# A helical minibinder against 14-3-3 protein epsilon

The starting design was a 71-residue minibinder that rested two helices and a loop against a mostly helical patch of 14-3-3 protein epsilon. Every structure and binding outcome described here came from computation, not from experiment.

Target sequence: MVKSMKNVAAMDVELTVEERNLLSVAYKNVIGARRASWRIISSLEQKQTEENKEGEGVLKMIQDYRQMVETELKTICKDILDVLDKHLIPSANMGESQVFYYKMKGDYHRYLAEFATGNDRKEAAENSLVAYKSASDIATDGLPPTHPIRLGLALNFSVFYYEILNSPDRACNLAKMAFDEAIAELDTLSEESYKDSTLIMQLLRDNLTLWTSDMQAESEEQTNDKVQDVEAEAQ

Starting design: SMRLFIRAFRALTALQQKLMAARRSGSISAAEYDDFIGRNKALADSNLEFADDPDILRRIIAGIDEVSREV

Here is the predicted structure of the unmutated complex.
């Protein structure tokens, strides 16, 4: 599916809503498995290091596997970011499409930042922030607060603040503002997307509940596996 | 129908706000809050699953009201 959707993107014609969602789902499926694997292997590596098994053959095998997964993650992210920059963003004429693609750019730079360190992490985080801000400016100007793409952008941008920039206050404020603005305008829900919009609003509130609980219980462990984001526009 | 679905969603939102306030004031314990939030989440999931069934949606709304009275 990824190869077929790349071929369509390279035609430099604005994708339909269906084609855009298929592209997003295809790359989500490819990268999702590797992100999950990376989280598992990194957790195992940390445990082996804390048990002072450094220098043992098992730890080296874990580290070699992690590096292989990181190489695959980089390849997948750079592949879609190149398609976005060269084909999809330049071909986007509608505000809705522009928001979708700038959100995707933010998402895949965020995925690069998840495993990057040092200057590579700072660069990925900055590129993610710039892309999300571009998407937000267009969305605020052109989409109602209940639009599923605008809500999905707010969800993922808030996750970026929380997980990458370690700014829970900014994450909560962004998610709360997006939720409250949508609640005030529920009469703008469309018959075609109201289920998708309300699902994303529920995800915003789930994250807010989780993050507020974490800030009160600062010593409690939290896994990022419970934090929810969205990869595709719902149908 | 869309109207019943949105009515249930508004009620779920109001219930969650009520639960947060009750936890903050101490009128319910942390364990009671976790139970009520879990029941609210289950009703929210059911609202999405059965969005096209008005009889089930009306039962969901009644269930939300019942939880709200327990708080």
């Amino acid at each position: 599916m990824v190869k077929s959707m790349k071929n369509v993107a390279a035609m430099d014609v604005e994708l339909t809503v269906e084609e855009r969602n298929l592209l997003s789902v295809a790359y989500k499926n490819v990268i999702g498995a590797r992100r999950a694997s990376w989280r598992i292997i990194s957790s195992l590596e940390q445990k082996q290091t804390e048990e002072n098994k450094e220098g043992e053959g098992v730890l080296k095998m874990i580290q070699d596997y992690r590096q292989m997964v990181e190489t695959e993650l980089k390849t997948i992210c750079k592949d879609i970011l190149d398609v976005l920059d060269k084909h999809l963003i330049p071909s986007a004429n509608m505000g809705e499409s522009q928001v979708f693609y700038y959100k995707m750019k933010g998402d895949y730079h965020r995925y690069l930042a998840e495993f990057a360190t040092g200057n590579d992490r700072k660069e990925a985080a900055e590129n993610s922030l710039v892309a999300y801000k571009s998407a937000s400016d267009i969305a605020t100007d052109g989409l109602p607060p209940t639009h599923p793409i605008r809500l999905g952008l707010a969800l993922n941008f808030s996750v970026f603040y929380y997980e990458i920039l370690n700014s829970p206050d900014r994450a909560c404020n962004l998610a709360k503002m997006a939720f409250d603005e949508a609640i005030a305008e529920l009469d703008t829900l469309s018959e075609e997307s109201y289920k998708d919009s309300t699902l994303i609003m529920q995800l915003l509130r789930d994250n807010l509940t989780l993050w507020t609980s974490d800030m009160q219980a600062e010593s409690e462990e939290q896994t990022n596996d419970k934090v929810q984001d969205v990869e595709a526009e719902a149908q | 129908s869309m109207r019943l679905f949105i009515r249930a969603f508004r009620a779920l939102t109001a219930l969650q706000q009520k639960l947060m306030a009750a936890r903050r004031s101490g009128s319910i314990s942390a364990a009671e809050y976790d139970d009520f939030i879990g029941r609210n989440k289950a009703l929210a999931d059911s609202n999405l699953e059965f969005a096209d069934d008005p009889d089930i949606l009306r039962r969901i709304i009644a269930g939300i009201d019942e939880v709200s009275r327990e708080v």

Residues numbered 179 and above belong to the target, and all others named here to the binder. On helix 1, Met2, Phe5 and Ile6 covered the target from Leu189 to Thr198. Phe9, Arg10 and Thr13 lay on a hydrophobic surface that included Phe179, Ile183, Leu186 and Met201, while Gln16 hydrogen-bonded to Arg205. On helix 2, Lys41 paired with Asp206 and Leu48 met Leu199. In the following loop, Ala51 leaned on Lys195 and Asp52 formed a salt bridge with it.

## I6L

Ile6, on helix 1, lay against the target's Leu189. The I6L mutant was predicted to bind more avidly than the starting design and became the current lead. Leu6 met Leu186 instead, which Phe9 no longer touched, while Ile37 reached Thr209 and Lys41 settled against Asp206. Moving the side chain's branch outward may have let both helices seat better.

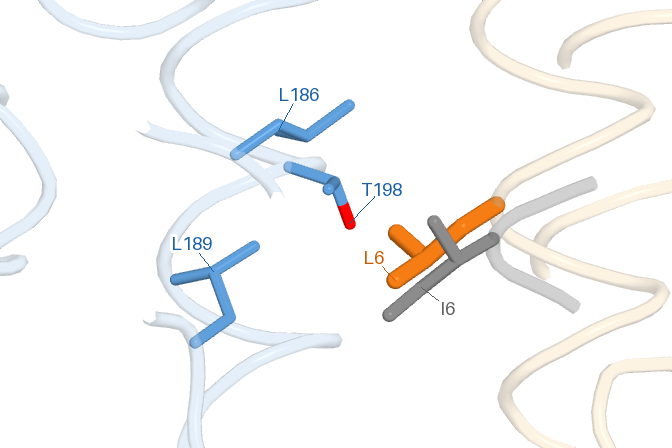
I6L beside target Leu186, Leu189 and Thr198, with the old side chain gray, the new one orange and target residues blue. Here and below, any dashes link polar atoms that lie close in one sampled model; the text goes by what most predictions agree on, which may be fewer bonds.

## L6S/A51E

Leu6 touched the target's Leu186, and Ala51 touched Lys195. In the model, the L6S/A51E form performed far worse than the current lead. It could not be placed reliably on the target. Serine may have given up useful hydrophobic surface, or glutamate may have fitted the loop poorly, but the two effects were not separated.

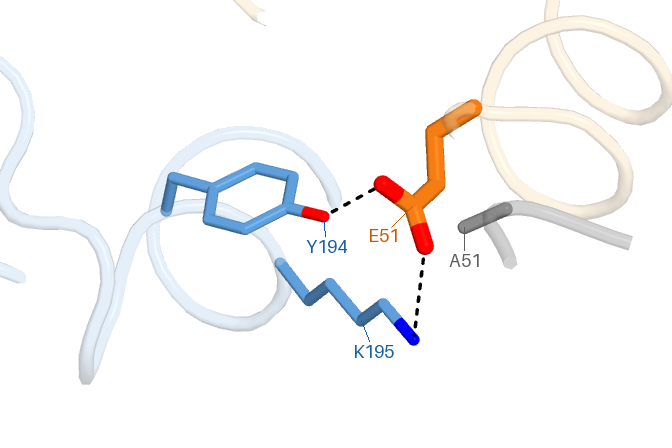
A51E beside target Tyr194 and Lys195.

## F5L

Phe5, on helix 1, rested on the target's Tyr194 and Thr198. Predicted affinity following F5L turned out much lower. Leu5 kept both neighbors, but Leu6 lost Leu186, Leu48 lost Gln202, and Thr13 lost a hydrogen bond to Arg205. A flat ring here may have helped position the rest of the interface.

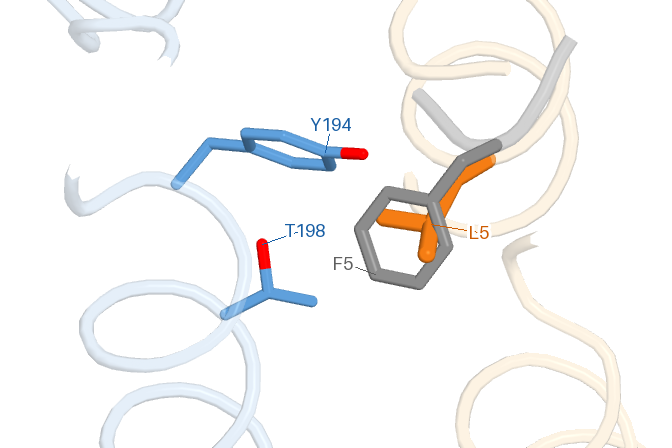
F5L with target Tyr194 and Thr198.

## F5H/I37M

Phe5 lay on the target's Tyr194 and Thr198, and Ile37, on helix 2, lay on Thr209. With F5H/I37M in the binder, computed affinity rose, and both edits joined I6L in the current lead.

His5 preserved the ring's packing and added a hydrogen bond to Thr198, whereas Met37 only grazed Thr209. Leu48 gained Thr198, Asp52 hydrogen-bonded to Tyr194, Leu6 shifted from Leu186 to Leu189, and Lys41 lost its packing against Asp206. A polar ring plausibly suited the threonine hydroxyl, although neither edit was tested alone.

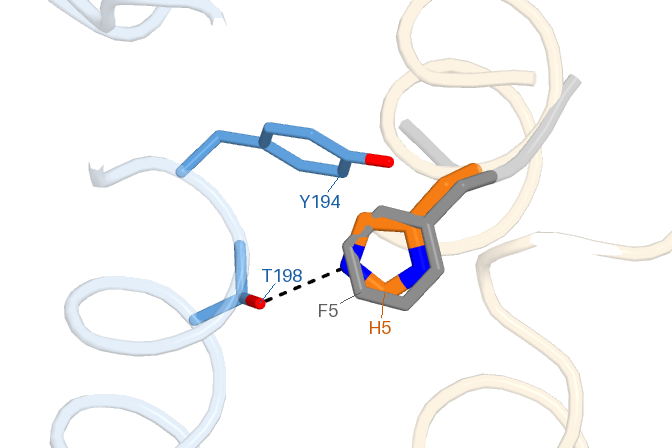
F5H with target Tyr194 and Thr198.

## D52P

From the loop, Asp52 made a hydrogen bond to the target's Tyr194 and a salt bridge to Lys195. The D52P mutant was expected to bind less avidly than the current lead. Pro52 found no stable contact, and the missing carboxylate was the likely cost.

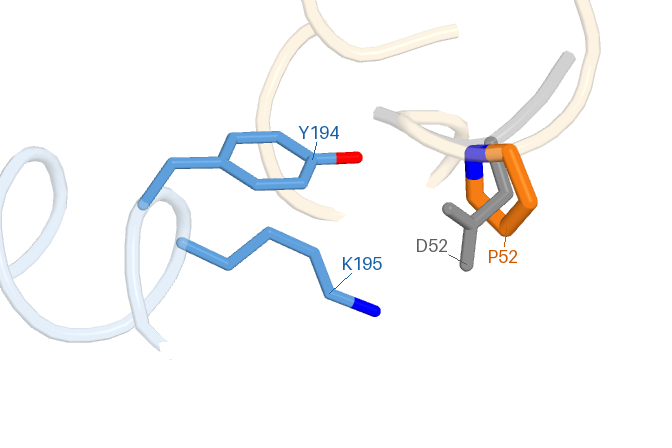
D52P near target Tyr194 and Lys195.

## R10E/Q16R

On helix 1, Arg10 lay across the target's Leu186, while Gln16 touched and hydrogen-bonded to Arg205. The R10E/Q16R form was predicted to perform worse than the current lead. Glu10 still touched Leu186. Arg16 hydrogen-bonded to Thr209 but brought its positive charge close to Arg205. Repulsion was a plausible cause, though the charge reversal at position 10 may have contributed.

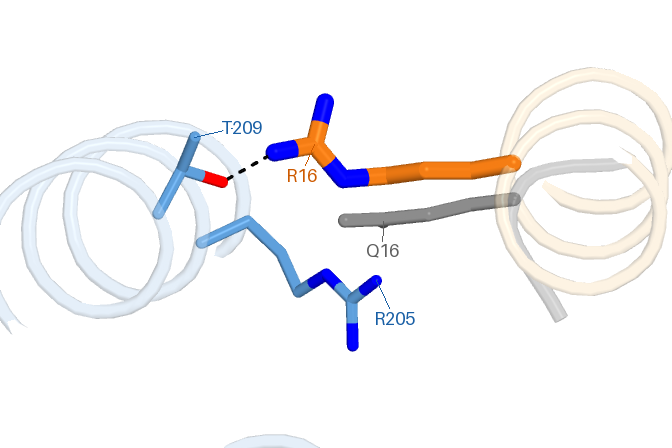
Q16R with target Arg205 and Thr209.

## L6I

Leu6 sat against the target's Leu189, and this edit restored the original isoleucine. Modelled affinity following L6I came out lower, so leucine stayed. Ile6 touched both Leu186 and Leu189, so the contacts did not explain the drop. Leucine's greater preference for helices would fit both comparisons of these two residues.

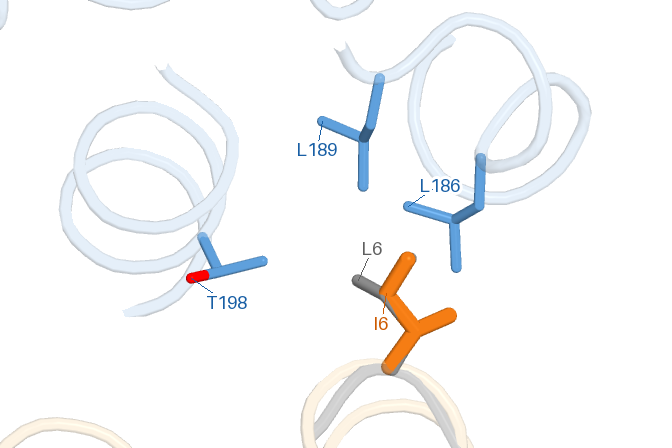
L6I beside target Leu186, Leu189 and Thr198.

## M2N/D52E

Met2 spread over the target's Leu189, Ser190, Glu191 and Tyr194, while Asp52 linked Tyr194 and Lys195. When M2N/D52E went into the binder, predicted affinity fell. Asn2 reached only Glu191 and Tyr194, and Glu52 kept the salt bridge without the tyrosine hydrogen bond. Either reduced coverage of the target's loop or the longer acid could have been responsible.

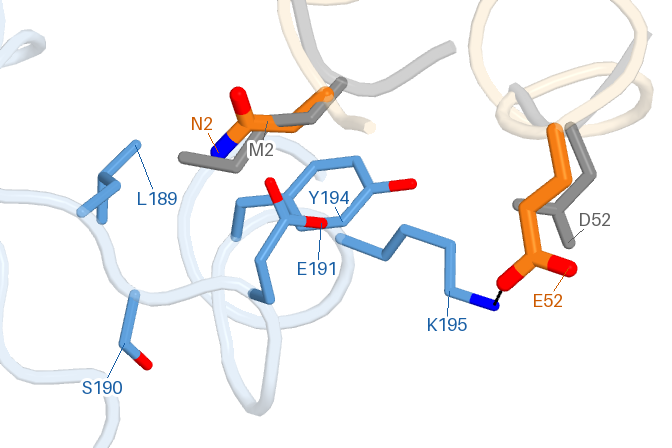
M2N and D52E with target Leu189, Ser190, Glu191, Tyr194 and Lys195.

## L48W

Leu48, on helix 2, nestled among the target's Thr198, Leu199 and Gln202. The L48W mutant was predicted to bind far less avidly than the current lead. Trp48 retained only Leu199, although Lys41 regained its packing against Asp206. The indole was probably too bulky for the space that leucine filled.

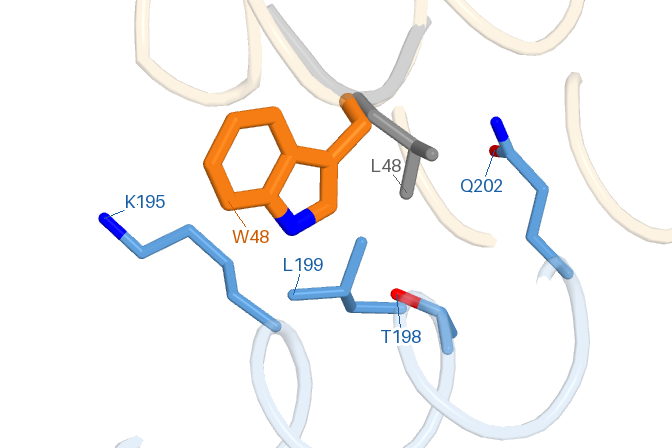
L48W with target Lys195, Thr198, Leu199 and Gln202.

## S1W/R10M

Ser1, at the binder's N-terminus, only brushed the target's Tyr194, and Arg10 lay on Leu186. In the computation, the S1W/R10M form performed much worse than the current lead. No dependable binding arrangement emerged, so contacts offered no explanation. Added bulk at the terminus and loss of the arginine's charge were both possible causes.

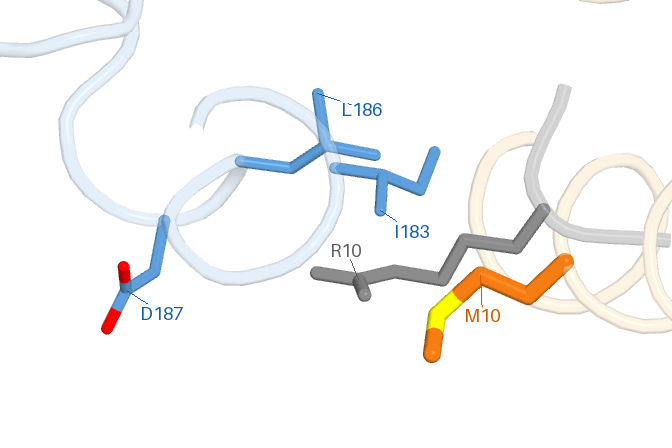
R10M, with the mutant laid onto the earlier design's pose, beside target Ile183, Leu186 and Asp187.

## D52L

Asp52 held the target's Tyr194 and Lys195 through its carboxylate. Computed affinity following D52L turned out far lower. The model could not settle on a position for this mutant. Leucine resembles aspartate in shape, but its side chain forms neither salt bridges nor hydrogen bonds, which suggested that polar chemistry mattered here.

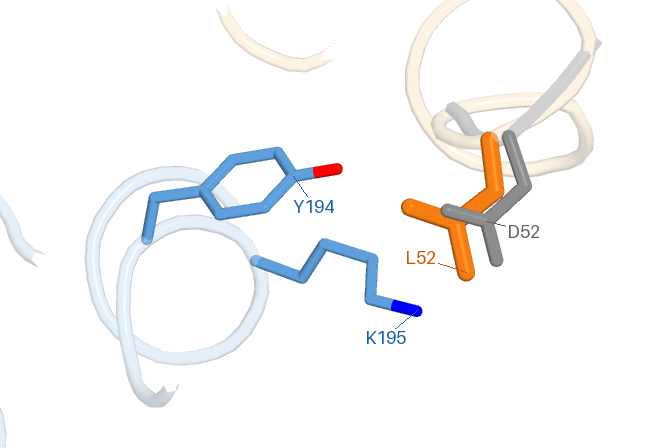
D52L, with the mutant laid onto the earlier design's pose, beside target Tyr194 and Lys195.

## S1T/A51E

Ser1 made glancing contact with the target's Tyr194, and Ala51 leaned on Lys195. With S1T/A51E in the binder, predicted affinity fell sharply. Thr1 remained marginal, Glu51 made no lasting contact, and Asp52 lost its hydrogen bond to Tyr194. Both mutants carrying A51E fared badly, which pointed to a disturbed loop, though that edit was never isolated.

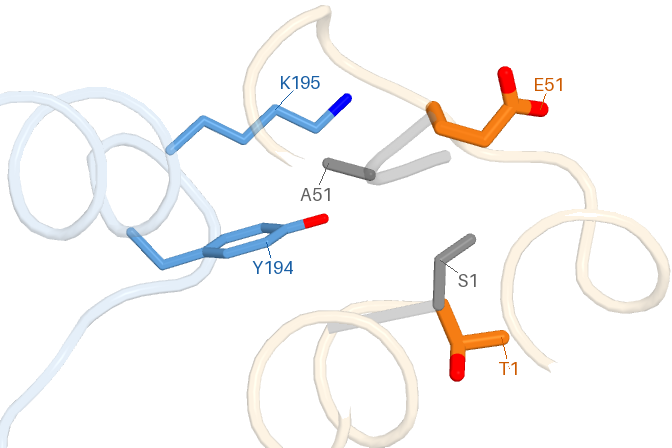
A51E and S1T with target Tyr194 and Lys195.

## N40D

Asn40, on helix 2, had no consistent contact with the target. The N40D mutant was expected to bind about as well as the current lead and was not kept. Asp40 formed a salt bridge with the target's Arg205, but the cost of drawing the charges out of water may have offset their attraction.

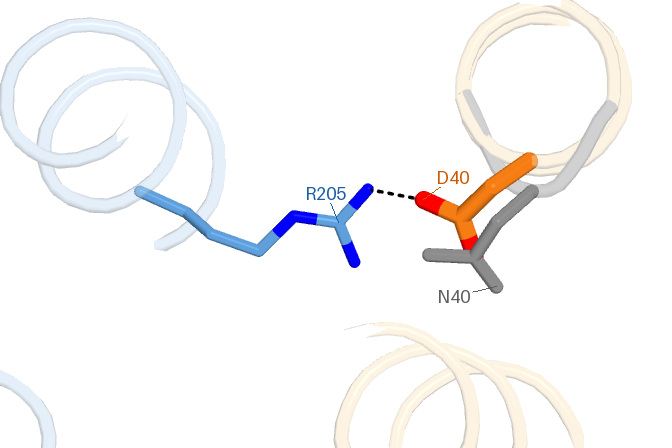
N40D beside target Arg205.

## L12S

Leu12, on helix 1, scarcely reached the target's Arg205. The L12S form was predicted to perform better than the current lead and replaced it. Ser12 hydrogen-bonded to Arg205, and Phe9 gained contact with Gln202. A small hydroxyl group probably suited this charged neighbor better than a hydrophobic side chain with little to rest against.

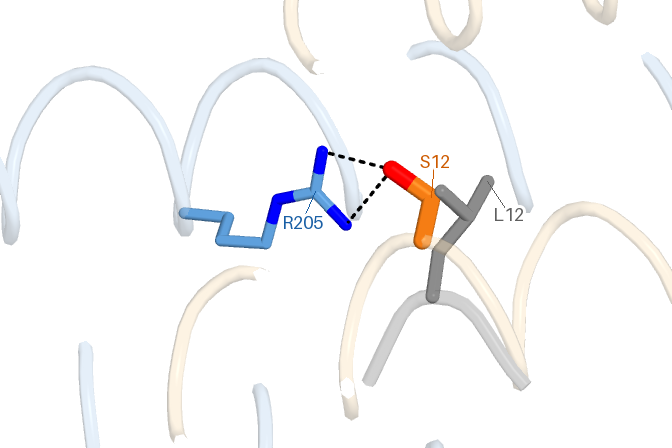
L12S beside target Arg205.

## M37H

Met37, on helix 2, skimmed the target's Thr209. Modelled affinity following M37H was essentially unchanged, and methionine stayed. His37 was just as peripheral, which may explain the tolerance. Met2 lost Leu189 and Ser190, and Gln16 lost its hydrogen bond to Arg205, with no evident penalty.

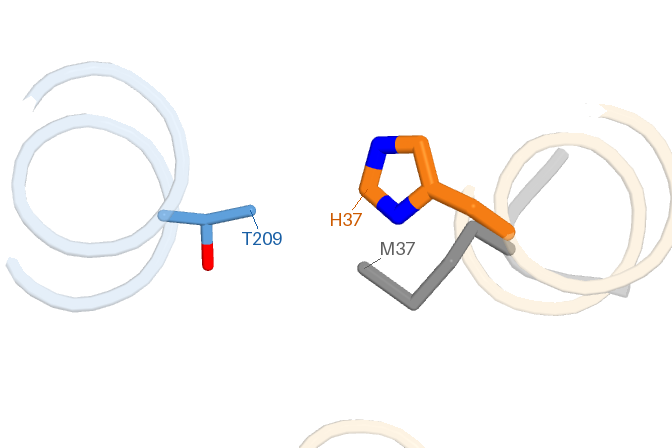
M37H near target Thr209.

## M2K

Met2, at the start of helix 1, covered Tyr194 and the target's loop from Leu189 to Glu191. When M2K went into the binder, predicted affinity held, and the edit was not carried forward. Lys2 lay against Glu191 and Tyr194 and hydrogen-bonded to the Leu189 backbone. Its long chain and new bond apparently made up for the lost packing.

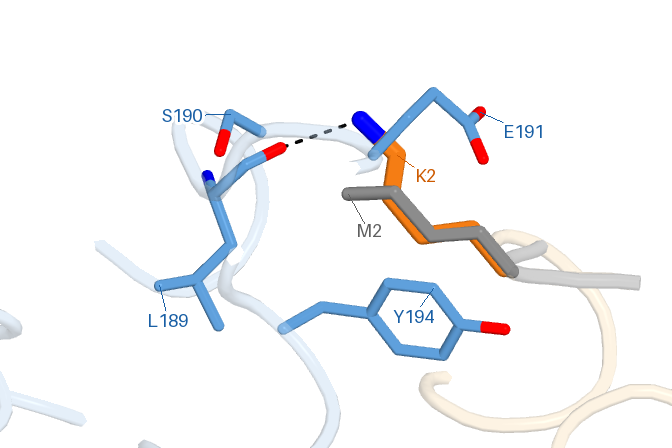
M2K with target Leu189, Ser190, Glu191 and Tyr194.

## H5Q/L48S

His5 rested on the target's Tyr194 and Thr198, hydrogen-bonding to the latter, and Leu48 touched Thr198, Leu199 and Gln202. The H5Q/L48S mutant was predicted to bind much less avidly than the current lead. Gln5 kept the hydrogen bond but packed only against Tyr194, and Ser48 hardly reached Leu199 and Gln202. The bond seemed unable to compensate for thinner packing at both positions.

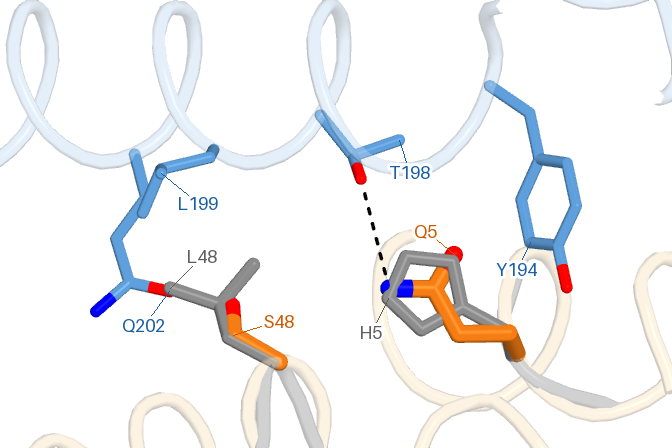
H5Q and L48S with target Tyr194, Thr198, Leu199 and Gln202.

## H5I/D52Q

His5 engaged the target's Tyr194 and Thr198, while Asp52 engaged Tyr194 and Lys195. Computed affinity following H5I/D52Q turned out far lower. Ile5 touched only Tyr194, and Gln52 merely grazed Lys195. Met2 also lost Ser190, and Leu48 lost Gln202. Removing the ring and removing the charge probably both hurt, in line with the single edits at these positions.

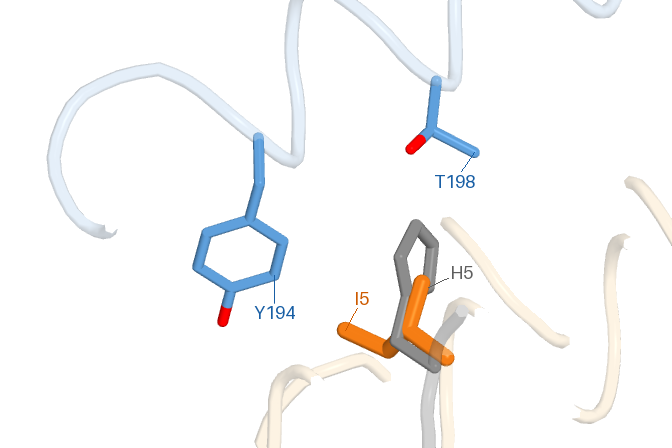
H5I with target Tyr194 and Thr198.

## The final design: F5H/I6L/L12S/I37M

The best design overall was the lead established by L12S, and its predicted binding was far better than that of the start.

Final sequence: SMRLHLRAFRASTALQQKLMAARRSGSISAAEYDDFMGRNKALADSNLEFADDPDILRRIIAGIDEVSREV

Its interface was modelled with confidence. Leu6 lay on the target's Leu186, and Phe9 sat among Phe179, Ile183, Thr198, Met201 and Gln202. Ser12, Thr13 and Gln16 all hydrogen-bonded to Arg205, and Asp45 did so to Gln202. Salt bridges joined Arg10 to Asp187, Lys41 to Asp206 and Asp52 to Lys195, while Asp52 and the Ala51 backbone both bonded to Tyr194.

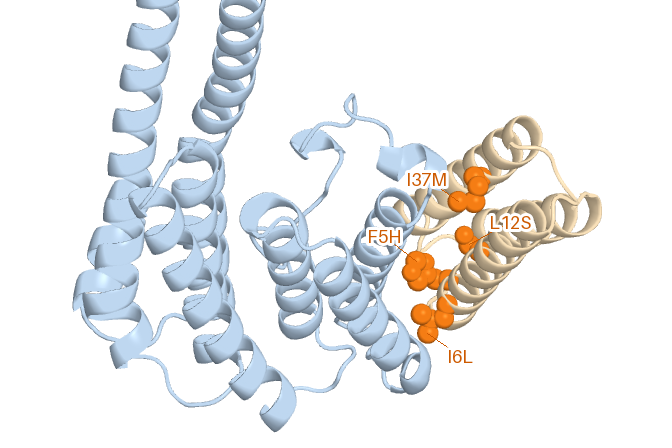
The whole final complex, with the target pale blue, the binder pale orange and side chains that differ from the start as orange spheres.

## What this target wants from a binder

The predictions favored closely fitted packing from Leu186 to Gln202 of the target, supplied by a ring at binder position 5 and leucines at 6 and 48. The best design used histidine as the ring, combining packing with a hydrogen bond to Thr198. Phe9 was central to this surface but was never varied.

Around that core, they favored aspartate at 52 for Tyr194 and Lys195, alanine beside it at 51, and neutral hydrogen-bonding groups facing Arg205, notably serine at 12. Position 2 accepted methionine or lysine, position 37 accepted methionine or histidine, and an extra salt bridge from position 40 brought no clear gain.

The clearest things to avoid were tryptophan at 48, leucine at 5 and loss of the carboxylate at 52. Glutamate at 51, arginine at 16, serine at 6 or 48, and replacement of Arg10 also looked unfavorable, though each was seen only alongside another edit.